Nanobody variants against a DUF86 domain-containing protein

The surface this nanobody covers is built from helices of a DUF86 domain-containing protein from Aquificota. It combines a hydrophobic patch of phenylalanine, leucine and methionine with exposed tyrosines and charged side chains. Every structure and outcome here is computed by a prediction model, and none is measured.

Target sequence: MTNSLLFLEDMLFRTLSKEIEERHREVLALYSHDLEITNIANSIKRLCDHIFEIYKGIPDPSRKLDENLYSTLYYLLKDMSITLYDLTIAEGEQLYYVISSAYQKLNGAANLLERLML

Starting nanobody: QVQLQESGGGLVQPGGSLRLSCAASGFTISGLAMYWVRQAPEKGLEWVSTIIGPGDGTYYKDSVKGRFTVSRDNAKNTLYLQMNSLKPEDAAQYYCATEKSPPSPSVYRGQGTQVTVSS

In silico complex, binder last:
Amino acid sequence: MTNSLLFLEDMLFRTLSKEIEERHREVLALYSHDLEITNIANSIKRLCDHIFEIYKGIPDPSRKLDENLYSTLYYLLKDMSITLYDLTIAEGEQLYYVISSAYQKLNGAANLLERLML
Amino acid sequence: QVQLQESGGGLVQPGGSLRLSCAASGFTISGLAMYWVRQAPEKGLEWVSTIIGPGDGTYYKDSVKGRFTVSRDNAKNTLYLQMNSLKPEDAAQYYCATEKSPPSPSVYRGQGTQVTVSS
Repeated sequence: MTNSLLFLEDMLFRTLSKEIEERHREVLALYSHDLEITNIANSIKRLCDHIFEIYKGIPDPSRKLDENLYSTLYYLLKDMSITLYDLTIAEGEQLYYVISSAYQKLNGAANLLERLML
Repeated sequence: QVQLQESGGGLVQPGGSLRLSCAASGFTISGLAMYWVRQAPEKGLEWVSTIIGPGDGTYYKDSVKGRFTVSRDNAKNTLYLQMNSLKPEDAAQYYCATEKSPPSPSVYRGQGTQVTVSS
């Protein structure tokens, strides 16, 4: 049972990595001429890459680790992926809200990772 | 109470088709990542397919790409796996899985449905 749960959690992270990569590419394609949006998308991608490296660095023998750590990393990644998706669909006034939200989420994620010494 | 129930398995000949269903109750599947995984006797779990929300992107294990199609019907709160051109190596217990709704992000899965492929 425990091995099955670890497999499913790994599957979630791998799928989310693919999702983020595809959405990042979509934002760059849509907004190739908008420096602010491409900088936000690239900042999101760098933060996500950092989180994936933290995840990969957790050794298999210590996968009895705190479920809260896995949960925290997963929801940070999901939040970033949703932000990238919102950038691909937002129009007009909604785009300004998505951009503002992205700055807040990036800052919040960085602060959280710093508090966790990550 | 959060529950997933798989159905639609059975015995088919090689080259045959089956459509698996995964009915969700206690939560809404729209906007969530949903997965199909499988397990053959004495083997580990193997990822088969994913549908990602929002946006409904689909992803497949290379060996099933082009033969299997994952989809969902939000009105019925049900995930599907259409399996065509079935091969003996596809025989397994099939499970659907999802992000667990709050308070935990752990994955829920059902009890599975058996797919048997034999001539």

Residues are numbered sequentially along each chain, not by an antibody scheme. Each variant makes one mutation in the binder and is compared with its parent, the best design so far.

What does V107→Y do in CDR3? Predicted binding is reduced. The valine rests against the target's L8 and L12, whereas the tyrosine variant cannot be placed with confidence. The ring may be too large for this spot, though its contacts are unknown.

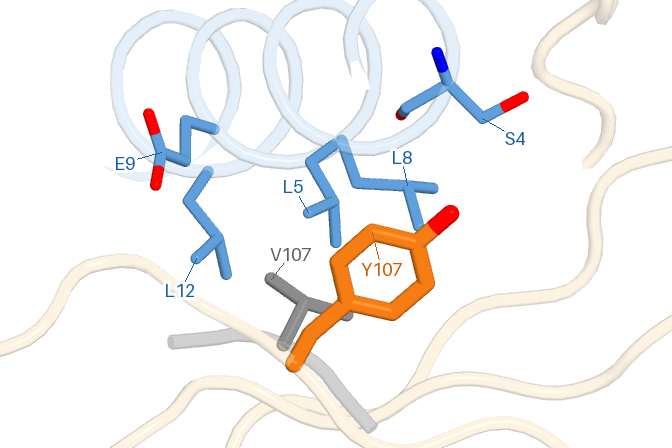
V107→Y laid onto the earlier pose near target L8, E9 and L12, with the old side chain gray, the new one orange and target residues blue. The close-ups each come from a single predicted structure, whose polar contacts are dashed; only those that persist from model to model count as bonds in the text.

How does S106→G, next door in CDR3, fare? It is expected to be a weaker binder. The serine only grazes the target's E9 and E67, and the variant has no reliable pose, so contacts explain little. Glycine may make the loop too flexible.

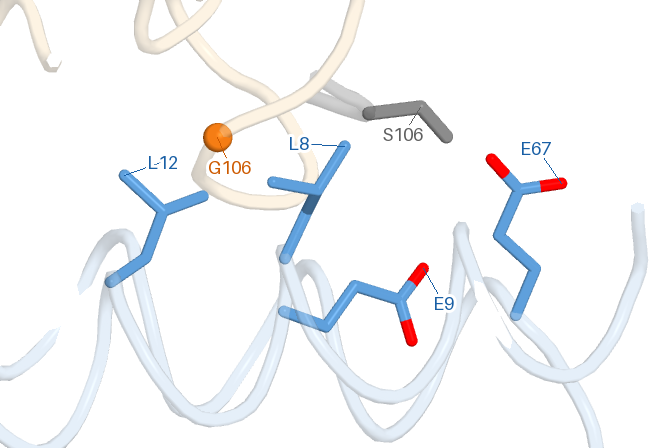
S106→G laid onto the earlier pose, with target L8, E9, L12 and E67.

What follows from P105→E in the same loop? Predicted binding is reduced. Proline lies against the target's S71, while the glutamate variant's position is uncertain. One possible reason is that a negative charge sits poorly near the target's E67.

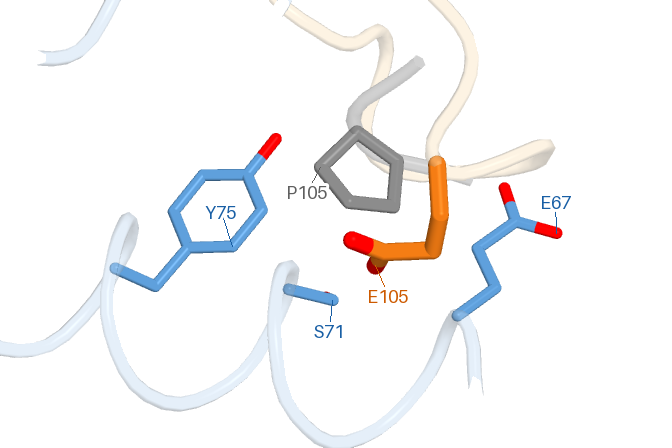
P105→E superimposed on the earlier pose beside target E67, S71 and Y75.

What about Y35→E in CDR1? A weaker binder is expected, so the starting design stays in place. The tyrosine covers the target's M11, L12 and T15, and no trustworthy arrangement emerges with glutamate. Trading an aromatic ring for a charge is probably costly on this largely hydrophobic patch.

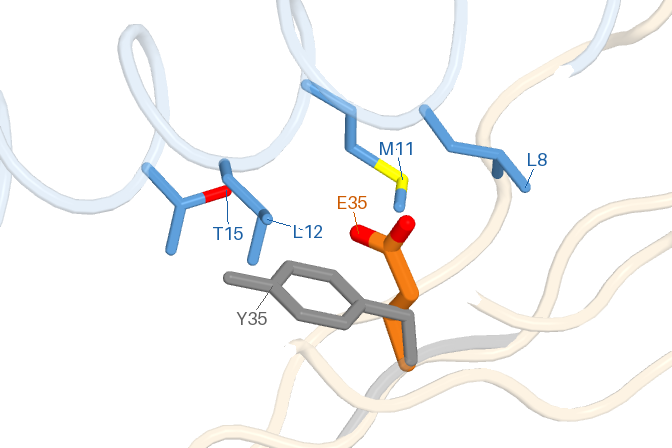
Y35→E laid onto the earlier pose, with target L8, M11, L12 and T15.

What happens with G57→R in CDR2? Predicted binding is improved, and this becomes the best design so far. Glycine makes no lasting contact, but arginine forms salt bridges with the target's E19 and E26 and lies along its E22. These glutamates line one face of a helix, which plausibly suits a long, positive side chain. Elsewhere, binder E99 gains contact with target L12, and binder S104 loses its hydrogen bond to target E67.

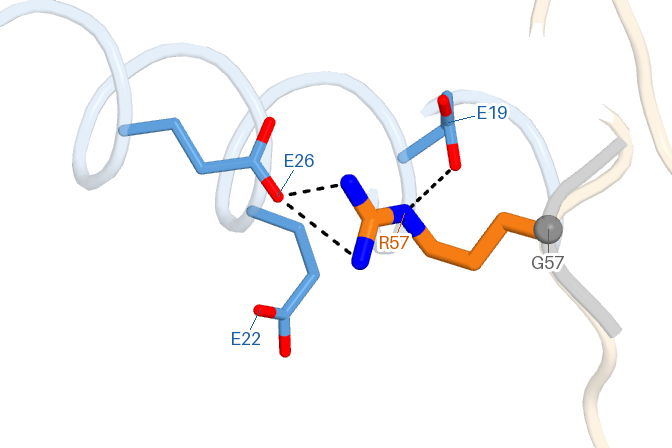
G57→R with target E19, E22 and E26.

With R57 in place, what does P103→Y do in CDR3? The variant is expected to be a stronger binder, and the mutation is carried forward. Proline touches the target's Y74, whereas tyrosine spreads across its Y75, K78, D79 and I82. The backbone of binder P102 also gains a hydrogen bond to target K78, and binder Y59 now touches target E19 and hydrogen-bonds to its backbone. The ring's broader coverage of the helix probably accounts for much of the gain.

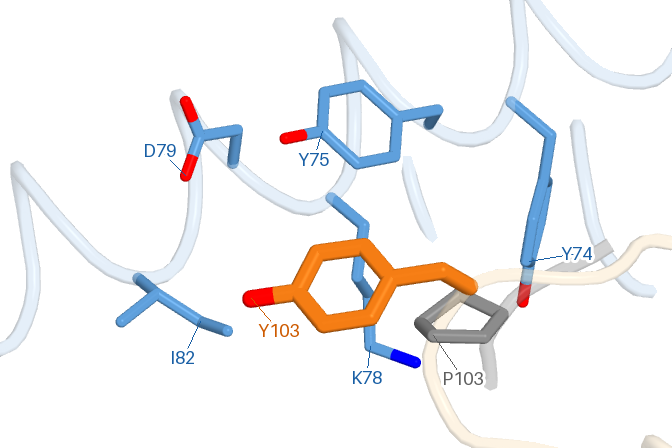
P103→Y with target Y74, Y75, K78, D79 and I82.

How does the design respond to S104→F in CDR3? Predicted binding is greatly reduced. Serine just brushes the target's L12 and Y74, and phenylalanine does little more, also skimming target S71. Binder V37 gains contact with target M11, but binder R57 and Y59 stop packing against target E19, and Y59 loses its hydrogen bond to that residue's backbone. The ring may shift the whole nanobody without finding a useful seat itself.

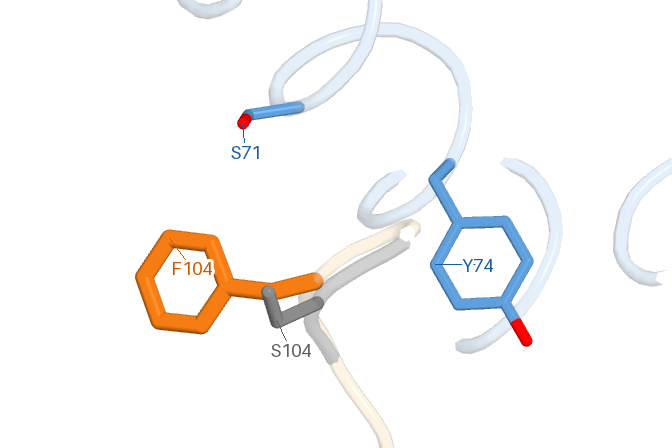
S104→F beside target S71 and Y74.

And S104→M at the same position? Predicted binding is reduced. Methionine settles against the target's S71, a fuller contact than serine makes, so the contacts do not explain the result. Both replacements suggest that this part of the loop prefers a small, polar residue.

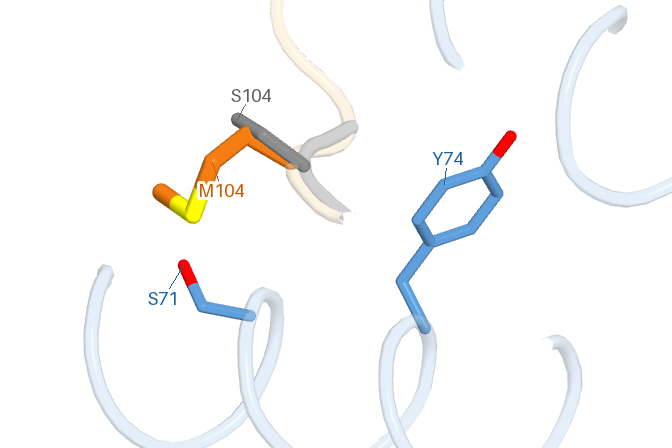
S104→M beside target S71 and Y74.

What is the effect of G55→V in CDR2? A much weaker binder is expected. Valine presses against the target's Y85, which glycine scarcely reaches. However, the hydrogen bond from the binder's P54 backbone to target R23 disappears, as does that from binder Y59 to the target's E19 backbone, and binder R57 stops packing against E19. A branched residue may distort a turn that relies on glycine's backbone freedom.

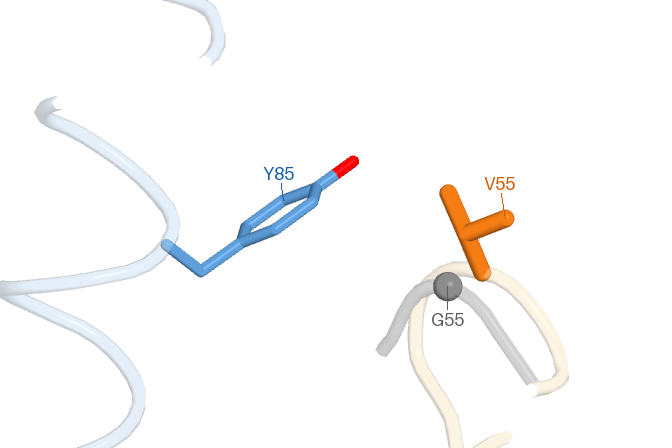
G55→V next to target Y85.

What does R57→E, a charge reversal in CDR2, bring? Predicted binding is sharply reduced. Glutamate pairs with the target's R23 but gives up arginine's salt bridges to target E19 and E26. Target R23 switches its backbone hydrogen bond from binder P54 to G53, and binder Y59 loses its bond to the target's E19 backbone. The new pairing apparently cannot offset placing a negative charge among glutamates.

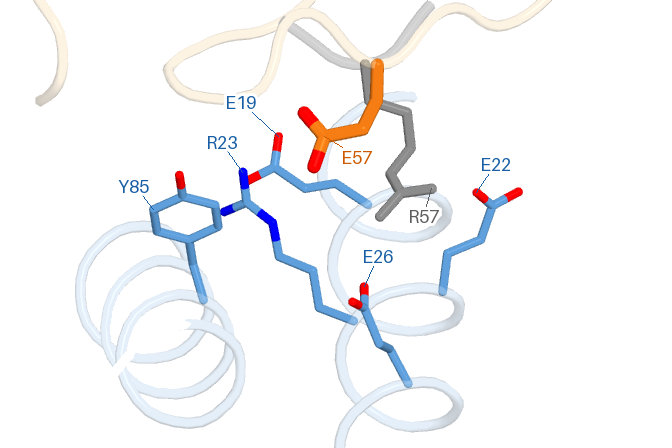
R57→E with target E19, E22, R23 and E26.

How does V107→F in CDR3 compare? It is expected to be a far weaker binder. Valine nestles against the target's L8, E9 and L12, while the prediction finds no dependable placement for the variant. Since tyrosine also does poorly here, aromatic bulk is a likelier problem than the hydroxyl group.

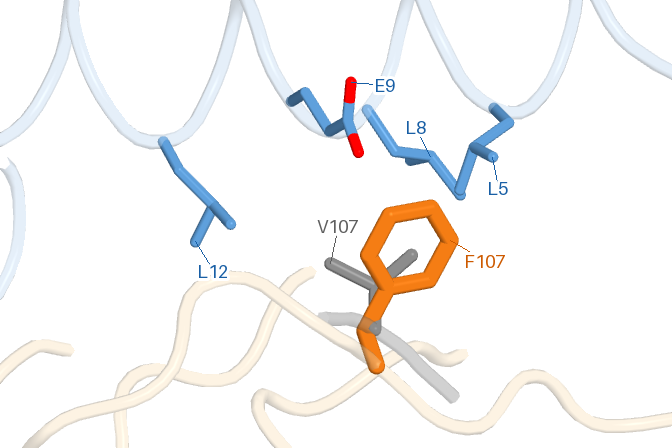
V107→F superimposed on the earlier pose near target L5, L8, E9 and L12.

What comes of Y103→L in CDR3? Predicted binding is reduced. Leucine keeps contact with the target's Y75 but no longer covers its K78, D79 or I82, probably for lack of reach. Binder R57 gains a salt bridge to target E22, while its packing against target E19 and binder Y59's hydrogen bond to the E19 backbone are lost.

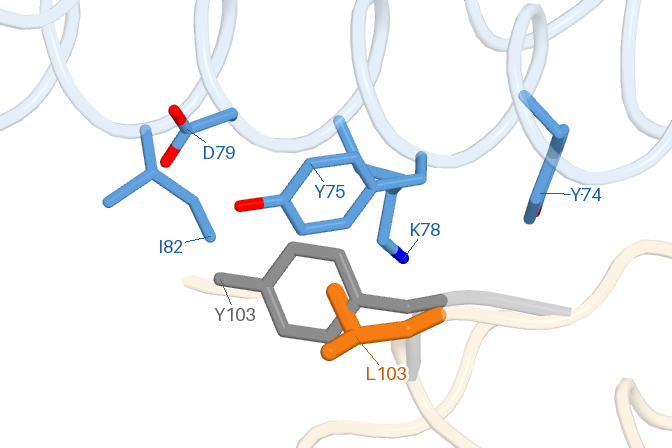
Y103→L with target Y75, K78, D79 and I82.

What does the neighbouring CDR3 mutation P102→S do? The variant is expected to be a weaker binder. The proline backbone accepts a hydrogen bond from the target's K78, whereas serine only skims that residue and target Y74. Binder R57 gains a salt bridge to target E22, apparently too little to compensate. Proline's rigidity may hold the backbone in position for its bond.

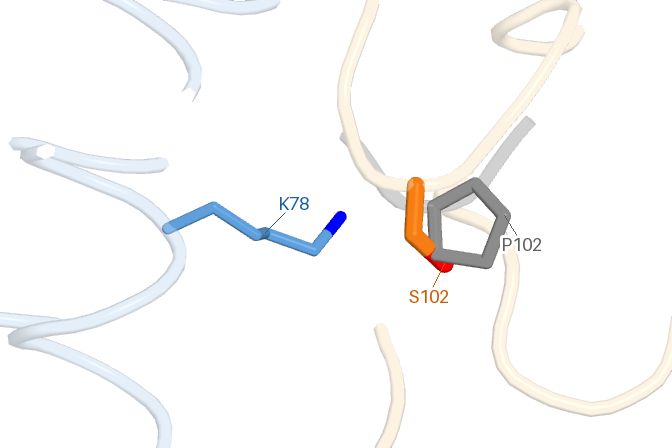
P102→S beside target K78.

How does P105→N in CDR3 turn out? Predicted binding is improved, and N105 joins R57 and Y103 in the best design so far. In the parent, proline contacts the target's F13, Y70, S71 and Y74, while asparagine keeps only Y74. The contacts therefore do not explain the gain. Releasing proline's backbone constraint without adding glutamate's charge may let the loop sit more comfortably.

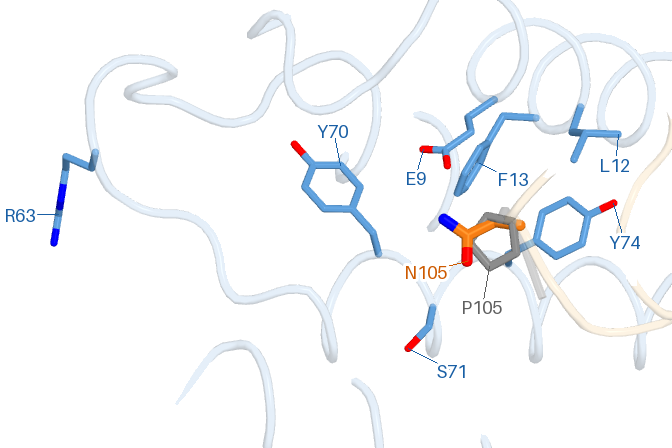
P105→N with target F13, Y70, S71 and Y74.

What results from G55→M in CDR2? Predicted binding is reduced. Glycine lightly touches the target's R23 and Y85, and methionine lies more fully against Y85. As with valine, binder P54 and Y59 lose their hydrogen bonds to target R23 and the E19 backbone, respectively, and binder A97 also leaves target L8. Here the backbone of binder G53 picks up R23, which may soften the loss.

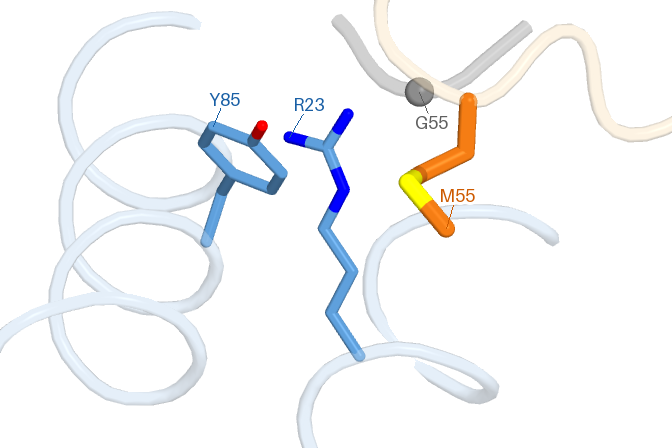
G55→M with target R23 and Y85.

What does N105→Y do in CDR3? Predicted binding is essentially unchanged, so asparagine stays. Tyrosine keeps contact with the target's Y74 and extends over its E9, F13, Y70 and S71. Covering more surface from this position seems to bring no net benefit.

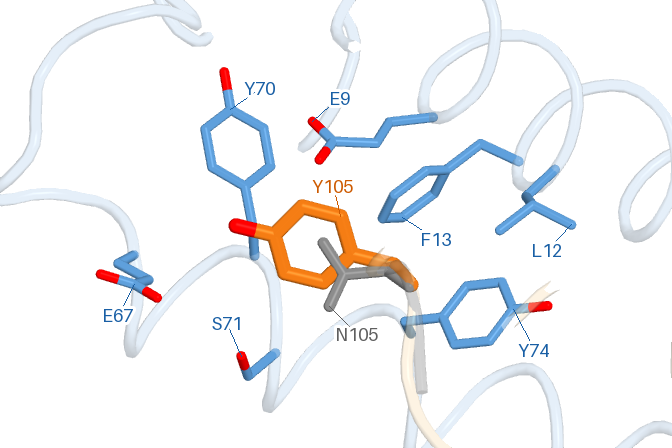
N105→Y with target E9, F13, Y70, S71 and Y74.

How does Y103→R in CDR3 fare? Predicted binding is about the same, and tyrosine is retained. Arginine still lies against the target's Y75 and K78 and forms a salt bridge with its D79, but loses target I82 and approaches the like charge of target K105. These gains and costs may cancel.

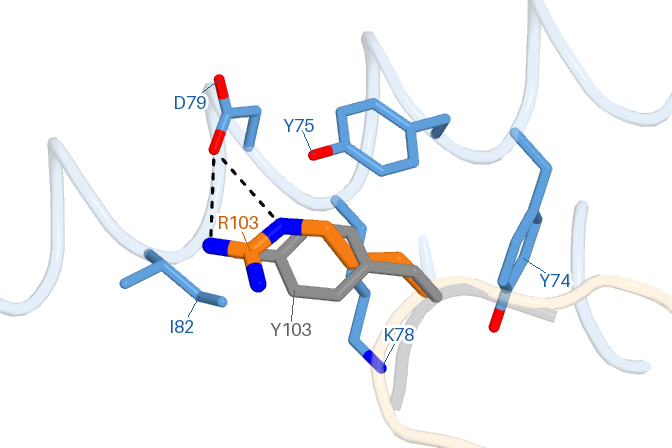
Y103→R with target Y75, K78, D79 and I82.

The best design overall carries G57→R, P103→Y and P105→N. It is expected to be a much stronger binder than the starting nanobody, and its interface is predicted with confidence.

Final sequence: QVQLQESGGGLVQPGGSLRLSCAASGFTISGLAMYWVRQAPEKGLEWVSTIIGPGDRTYYKDSVKGRFTVSRDNAKNTLYLQMNSLKPEDAAQYYCATEKSPYSNSVYRGQGTQVTVSS

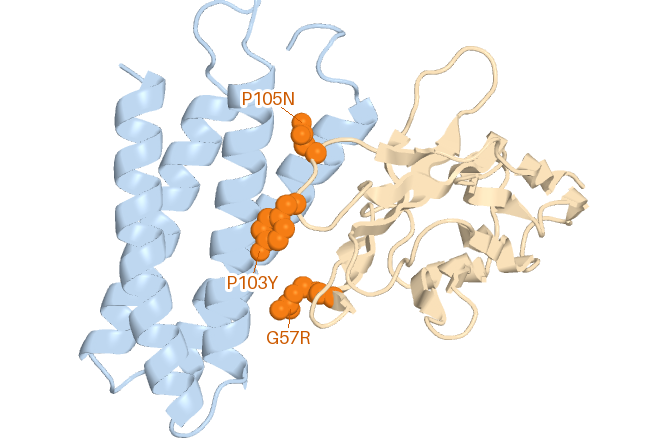
The whole final complex, with the target pale blue, the binder pale orange and the side chains that differ from the start as orange spheres.

The predictions favor a binder that covers the target's hydrophobic F7, L8, M11 and L12, here using Y35, V107 and the untested framework residues V37, L45 and W47. In CDR2, they favor a long, positive side chain at 57 facing target E19, E22 and E26, with glycine at 55. In CDR3, they favor tyrosine or arginine at 103 to span target Y75 through D79, proline at 102, serine at 104, and uncharged asparagine or tyrosine at 105. Binder Y59 and E99, also untested, supply polar contacts to target E19 and K78, respectively.

The predictions disfavor glutamate at binder positions 35, 57 and 105, aromatic rings at 107, and added bulk at 55 or 104. Extra local contact is not enough on this surface, especially when it costs hydrogen bonds elsewhere in the interface.